The target is a PTS EIIA type-1 domain-containing protein: MFGFGKKKEKVVSVADGELIPITKVNDDVFSEKMMGDGFAVIPADNKVYSPVSGTVSTVFPTGHAIGITTDKGLEVLVHMGLDTVELNGEPFVGKVKQGQKIDKGDLLSFMDIDSVKDSGRDSVIVIVYTNMDVTREVPEISDQSTTHGDEVGEIHYN

The starting binder is a nanobody, numbered sequentially along its chain: QVQLVESGGGLVQAGGSLRLSCAASGSFDDFFAVGWYRQAPGKQRDFLAVILLNGNTNYADSVKGRFTISRDNAKNTAYLQMNSLKVEDTAVYYCAAVDLEDLQLRYWGQGTQVTVSS

Modelled complex:
Amino acid sequence: MFGFGKKKEKVVSVADGELIPITKVNDDVFSEKMMGDGFAVIPADNKVYSPVSGTVSTVFPTGHAIGITTDKGLEVLVHMGLDTVELNGEPFVGKVKQGQKIDKGDLLSFMDIDSVKDSGRDSVIVIVYTNMDVTREVPEISDQSTTHGDEVGEIHYN
Amino acid sequence: QVQLVESGGGLVQAGGSLRLSCAASGSFDDFFAVGWYRQAPGKQRDFLAVILLNGNTNYADSVKGRFTISRDNAKNTAYLQMNSLKVEDTAVYYCAAVDLEDLQLRYWGQGTQVTVSS
Repeated sequence: MFGFGKKKEKVVSVADGELIPITKVNDDVFSEKMMGDGFAVIPADNKVYSPVSGTVSTVFPTGHAIGITTDKGLEVLVHMGLDTVELNGEPFVGKVKQGQKIDKGDLLSFMDIDSVKDSGRDSVIVIVYTNMDVTREVPEISDQSTTHGDEVGEIHYN
Repeated sequence: QVQLVESGGGLVQAGGSLRLSCAASGSFDDFFAVGWYRQAPGKQRDFLAVILLNGNTNYADSVKGRFTISRDNAKNTAYLQMNSLKVEDTAVYYCAAVDLEDLQLRYWGQGTQVTVSS
């Protein structure tokens, strides 16, 4: 059969823990998909890994969020915990810099999940595709256990 | 501190159109996203539309195809063009913004009344 493959991108889990739909995040900026579709992981440990291969486009000053742009142009935000910017960087040890090339499954950061929980905050890691206009289809997510690097699904580009 | 000021509300006939404006007292460069919510009497505040710093937009299903969000960064202003208005669109409309540095929905306007009559 002669044909041309459609452009696509594999997305992987960012932590060991529980994979959940973005609609179950207890923050309406994420759960209402205000910044785009995505998924979330409730982490079981402190290591946070990249969901995609690409270039680190942004490291937020407090280290609570990291932006990644794939070679095919998908913009992905990795947001670690809810309201964690208010902890002024204390839970985070970043392992990447703006402009750094990374592969999916590479270590992005440590997040001290006990410190986040002790502050009364949610440690959930939220992954957002912030330029949905480039996508035709994104993965559908159901609750399940996950290990970092497990395939979550595929993004299909227009 | 940054303030958001809505304008353009008022009384409009069903089927009509209205354009709301949201002017920021500071730079739009400080916002990751700017959006619109509404609240009808006795109801919860509902998300309607958002435009991100990268220009991407998202809409609630209830307004897709009827409402369009846009922005003019030179004027630090966002707009909501509302077409094919229905009586159930009657509400107070709020502009809101997500802070660029912390990604929290920190800024809210005081609201502007939109009343759609049959």

All structures and effects described here are predictions from a structural model, and none has been verified by experiment.

The first design carries L52W in the binder's CDR2 loop, where Leu52 rests against the target's Met35 and Thr130. Predicted binding after L52W is far worse than that of the running best, which is the starting nanobody. The model cannot place this variant reliably, so there are no new contacts to read. The indole ring may be too large for the space that leucine fills.

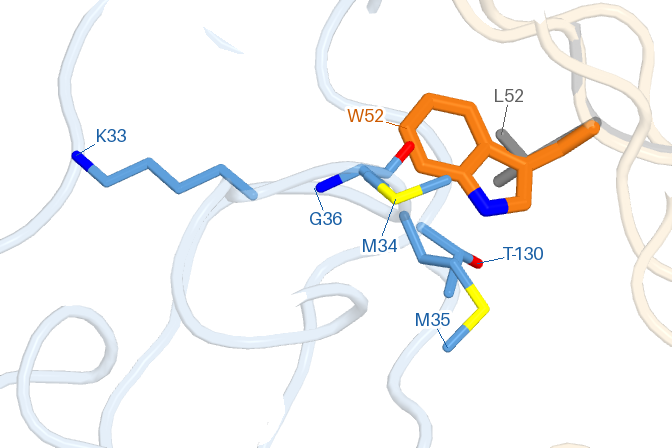
L52W laid onto the earlier design's pose, with the old side chain in gray, the new one in orange and target residues, including Met35 and Thr130, in blue. These views use one predicted model apiece and draw its polar contacts as dashes; the text counts only contacts that most of the models share.

Q104W alters CDR3, where Gln104 lies against the target's Val85. Owing to this mutation, the complex is predicted to weaken greatly. No dependable binding geometry emerges, perhaps because a broad, rigid ring cannot fit where the slender glutamine does.

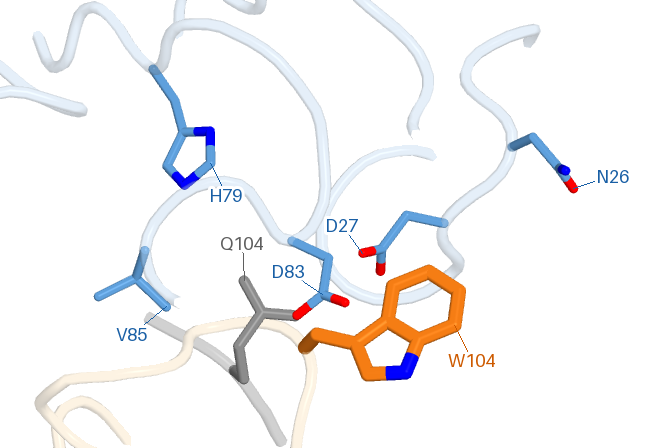
Q104W, shown with target residues including Asp27, Asp83 and Val85.

R106K changes a CDR3 arginine that forms a salt bridge with the target's Glu86. In the model, this variant looks like neither a better nor a worse binder than the running best. Lys106 keeps the positive charge but finds no lasting partner on the target, which suggests that the salt bridge contributes little. Arg106 stays.

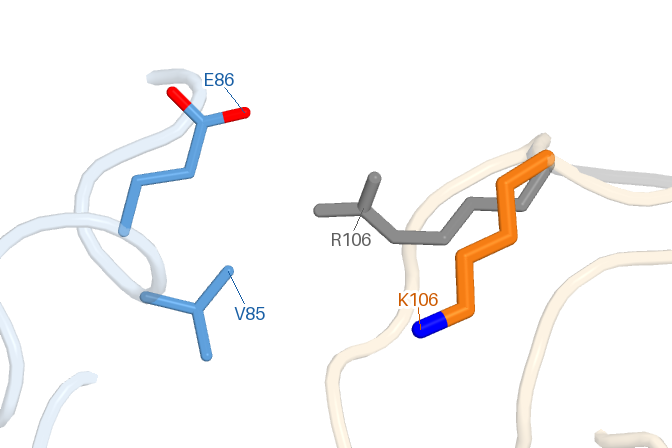
R106K beside the target's Val85 and Glu86.

Q104H puts an imidazole ring in place of the glutamine that touches the target's Val85. Carrying it, the nanobody is expected to bind more weakly than the running best. Its placement on the target is uncertain. Histidine is smaller than tryptophan, so shape and flexibility may matter here as well as bulk.

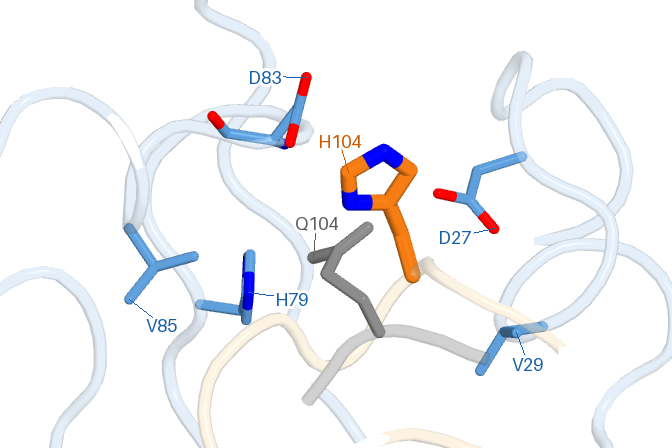
Q104H, with target residues including His79, Asp83 and Val85.

In CDR1, F32L replaces a phenylalanine that leans on the target's Met35. Computed binding after F32L is worse than that of the running best, and the model settles on no clear arrangement. Methionine often pairs well with aromatic rings, and the smaller leucine may cover it less effectively.

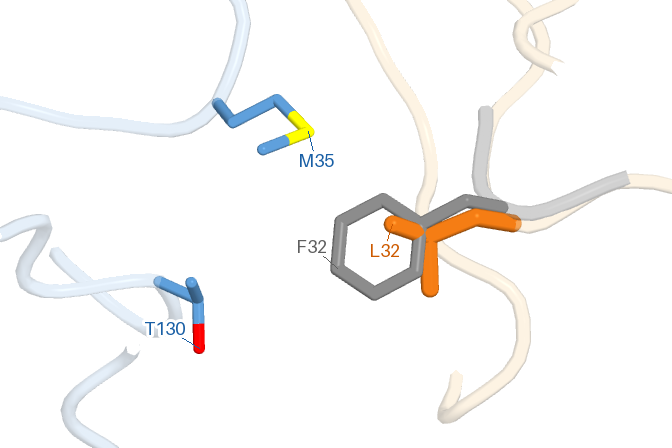
F32L next to the target's Met35 and Thr130.

L103W enlarges a CDR3 leucine that nestles among the target's Phe60, Leu77 and His79. With this mutation, the modelled complex weakens. The new contacts cannot be assigned with confidence, but a plausible reading is that this largely nonpolar patch has room for leucine and too little for tryptophan.

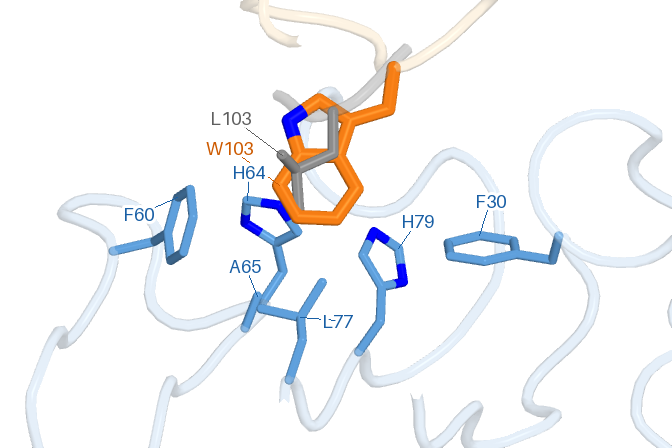
L103W among target residues including Phe60, Leu77 and His79.

N56L changes a CDR2 asparagine that hydrogen-bonds to the backbone of the target's Thr130 and touches its Asn131. The variant looks like a worse binder than the running best in the prediction, which offers no trustworthy pose. Leucine's side chain cannot form hydrogen bonds, and its nonpolar bulk may be ill suited to this polar stretch of the target.

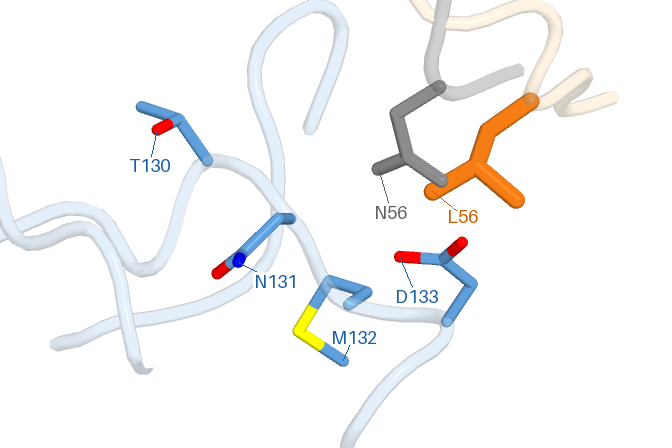
N56L alongside the target segment from Thr130 to Asp133.

D102Q lengthens and neutralizes a CDR3 aspartate that sits against the target's Val85. Carrying D102Q, the nanobody is predicted to be a weaker binder than the running best. How it would dock is unresolved. Removing the charge is apparently not enough to help, and the longer side chain may crowd the site.

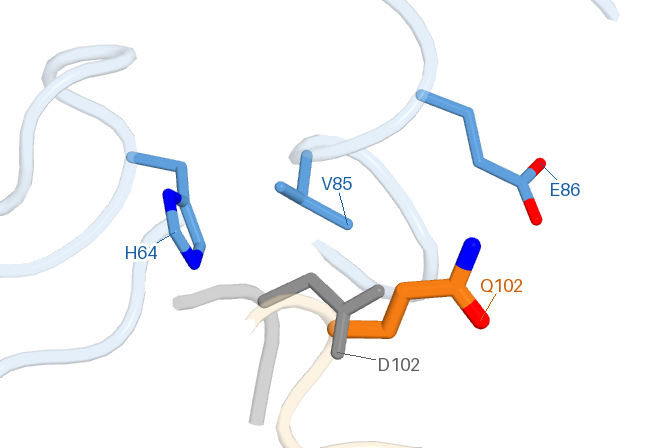
D102Q with the target's His64, Val85 and Glu86.

D102S gives the same position, next to the target's Val85, a small hydroxyl-bearing side chain. Predicted binding after D102S is far better than that of the running best, and the mutation is carried forward. Ser102 still touches Val85, and its backbone now hydrogen-bonds to the target's His64. Elsewhere, binder Gln104 gains a hydrogen bond to target Asp83, binder Asn56 gains one to target Asp133, and binder Glu101 meets target Pro61. The salt bridge from binder Arg106 to target Glu86 disappears, again suggesting that it is dispensable. A smaller residue probably lets the loop settle into a better fit, so that one mutation changes contacts well beyond its own position.

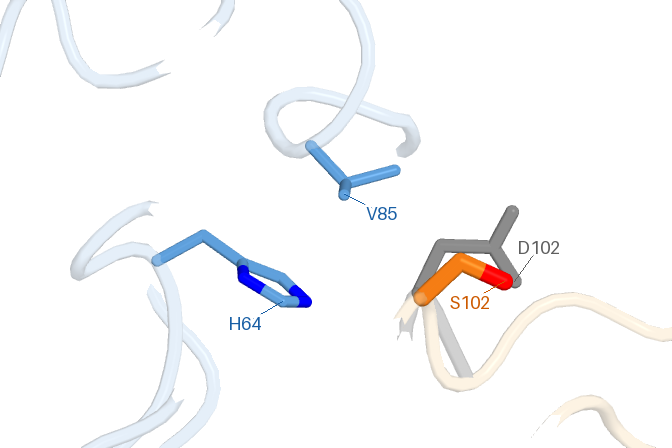
D102S with the target's His64 and Val85.

On this new background, Q104K replaces a glutamine that hydrogen-bonds to the target's Asp83 and Glu86 while resting on its Val85. Owing to Q104K, the complex is expected to weaken sharply. Lys104 does form a salt bridge with Asp83, and binder Leu105 picks up target Met34, but the recently gained contacts with the target's His64, Pro61 and Asp133 are lost. An attractive charge pair seems unable to make up for a disturbed fit across the interface.

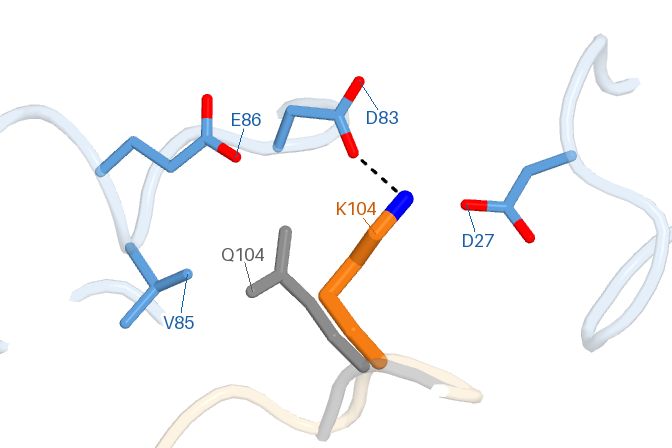
Q104K with the target's Asp27, Asp83, Val85 and Glu86.

E101I exchanges the CDR3 glutamate that touches the target's Pro61 for a branched, nonpolar residue. The modelled variant looks like a better binder than the running best, so E101I joins D102S. Ile101 touches the same proline, and the contacts alone do not explain the gain. A shorter, less flexible side chain may sit more comfortably against the proline ring.

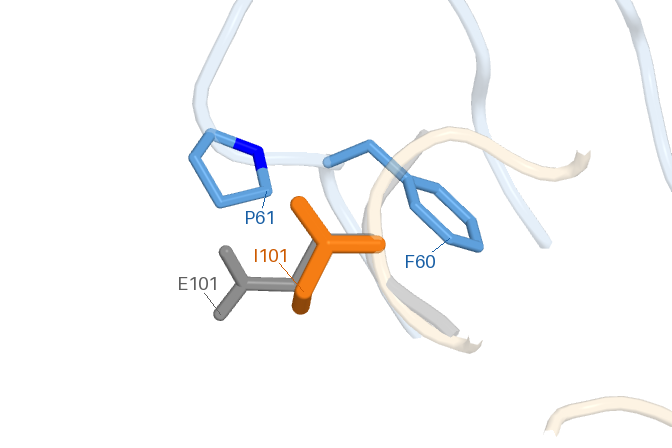
E101I beside the target's Phe60 and Pro61.

S102Q replaces the serine that touches the target's Val85 and bonds through its own backbone to the target's His64. With S102Q, the nanobody is predicted to be a much weaker binder than the running best. Gln102 keeps the Val85 contact but loses the bond to His64. Binder Gln104 shifts from the target's Asp83 and Val85 to its Asp27 and Phe30, and binder Asn56 loses a hydrogen bond to the backbone of target Met132. As with D102Q, the likely problem is size, with a long side chain pushing the loop out of place.

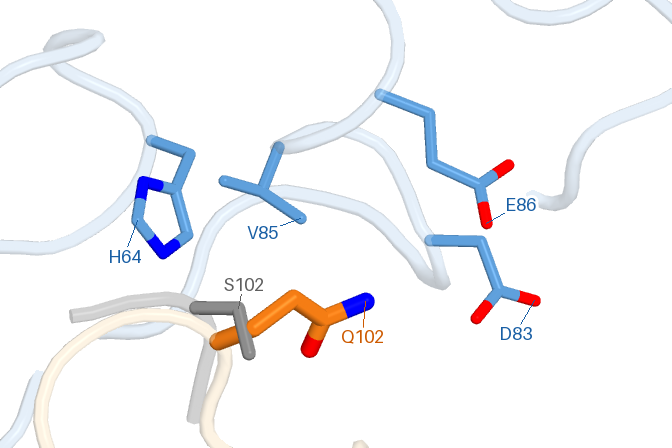
S102Q with the target's His64, Asp83, Val85 and Glu86.

N56S shortens the CDR2 asparagine, which in the running best lies against the target's Asn131 and Asp133 and hydrogen-bonds to the backbone of Met132 and Asp133. Computed binding after N56S is better than that of the running best, and the mutation is kept alongside D102S and E101I. Ser56 retains only the contact with Asn131, so the contacts do not account for the improvement. Taken with N56L, the result suggests that a small polar residue is easiest to accommodate here.

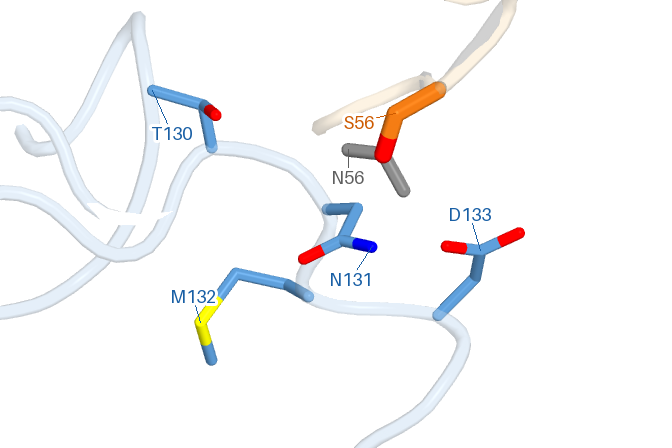
N56S alongside the target's Thr130, Asn131, Met132 and Asp133.

L105F introduces an aromatic ring where the CDR3 leucine meets the target's Val29. As a result, the modelled complex weakens greatly. Phe105 still reaches Val29, and new contacts appear: binder Ser56 bonds to the backbone of target Thr130, while binder Asn58 and Val98 touch target Met34 and Met35, respectively. However, binder Gln104 loses its hold on the target's Val85 and Glu86. The larger ring probably displaces its neighbor from contacts worth more than those gained.

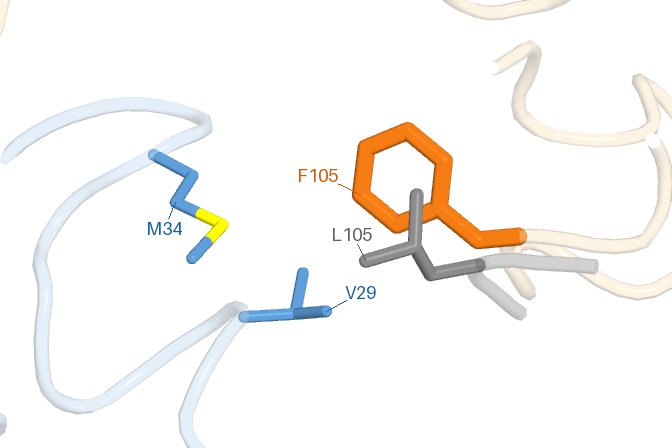
L105F near the target's Val29 and Met34.

I101D puts a negative charge back where isoleucine rests on the target's Pro61. In the prediction, this variant looks about as good a binder as the running best, and Ile101 is retained. Asp101 also touches Pro61. This argues against crediting the E101I gain simply to lost charge or added hydrophobicity. Isoleucine and aspartate are both shorter than glutamate, which may be what matters.

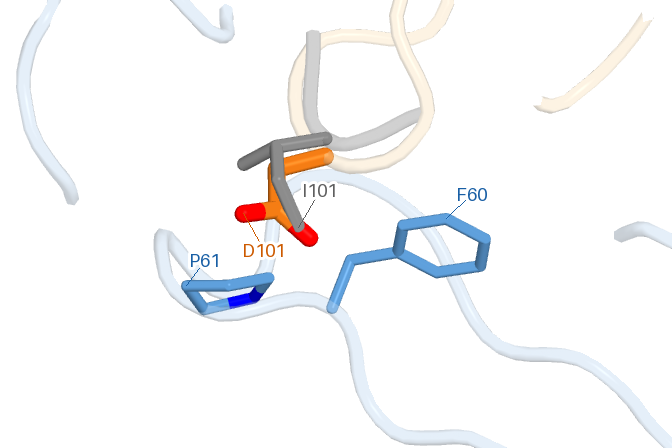
I101D beside the target's Phe60 and Pro61.

Q104T shortens the glutamine that lies on the target's Val85 and hydrogen-bonds to its Asp83 and Glu86. Carrying Q104T, the nanobody is expected to bind more weakly than the running best. Thr104 only grazes Asp83 and Val85. Although it is neutral and polar like glutamine, it probably lacks the reach to make the same hydrogen bonds.

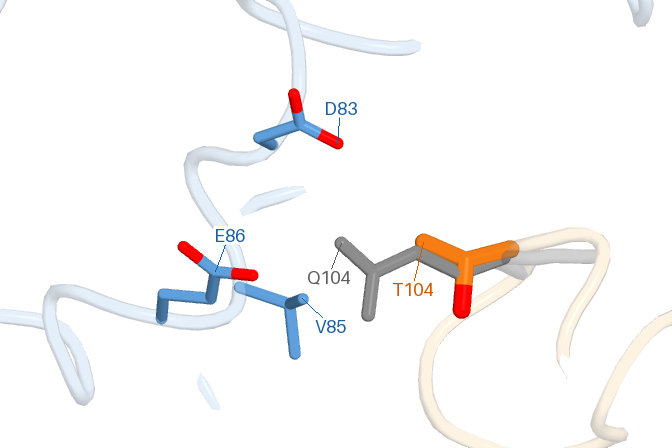
Q104T with the target's Asp83, Val85 and Glu86.

L103K places a charged side chain where leucine sits among the target's Phe60, Leu77 and His79. Predicted binding after L103K is far worse than that of the running best, and no reliable complex emerges. Burying an ammonium group in a mostly nonpolar patch would strip away its water with little in return, which is the likely cost.

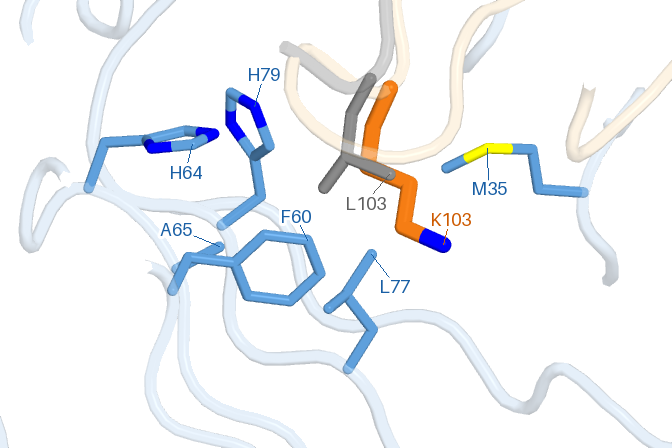
L103K among target residues including Phe60, Leu77 and His79.

The best design overall is N56S+E101I+D102S. It is predicted to bind far better than the starting nanobody, and its interface is modelled with confidence.

Its sequence is: QVQLVESGGGLVQAGGSLRLSCAASGSFDDFFAVGWYRQAPGKQRDFLAVILLNGSTNYADSVKGRFTISRDNAKNTAYLQMNSLKVEDTAVYYCAAVDLISLQLRYWGQGTQVTVSS

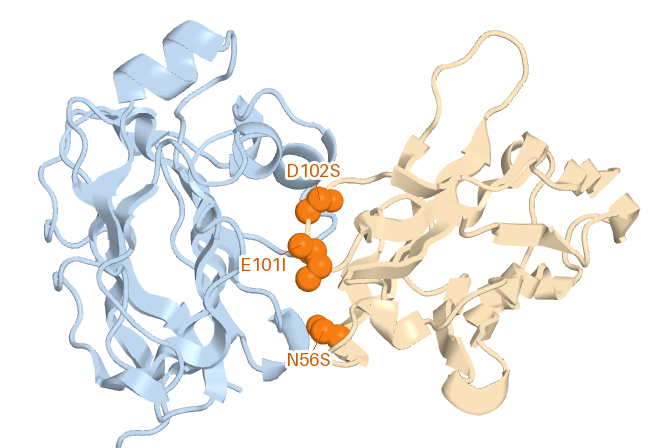
The whole final complex, with the target in pale blue, the binder in pale orange and the side chains changed by N56S+E101I+D102S as orange spheres.

Against this target, the predictions favor a CDR3 whose side chains are closely matched in size to their sites. Binder position 102 does best with a small residue, serine, which touches the target's Val85 and appears to let the backbone reach its His64. Position 103 favors a medium-sized nonpolar residue, leucine, against the target's Phe60, Leu77 and His79. Position 104 favors glutamine, whose flexible, neutral amide reaches the target's Asp83 and Glu86, and position 105 prefers leucine to phenylalanine against its Val29. There is more freedom at position 101, where isoleucine and aspartate serve about equally against the target's Pro61, and at position 106, whose salt bridge seems unnecessary.

Outside CDR3, the predictions favor keeping the binder's aromatic Phe32 and aliphatic Leu52 on the target's Met35, with a small polar serine at binder position 56. The binder's Tyr37, Phe47 and Val50, joined by Val98 from CDR3, gather around the target's Met34, whose backbone hydrogen-bonds to binder Asn58. Binder Asn54 bonds to the target's Glu75 and the backbone of its Thr130. These supporting residues are never mutated here, so their importance is inferred from the modelled structure alone.

The predictions disfavor large rings at binder positions 52, 103, 104 and 105, lysine at 103 or 104, histidine or threonine at 104, glutamine at 102, and leucine at 32 or 56. Overall, they favor side chains that let the whole CDR3 loop sit well over those that add bulk or an isolated charge pair.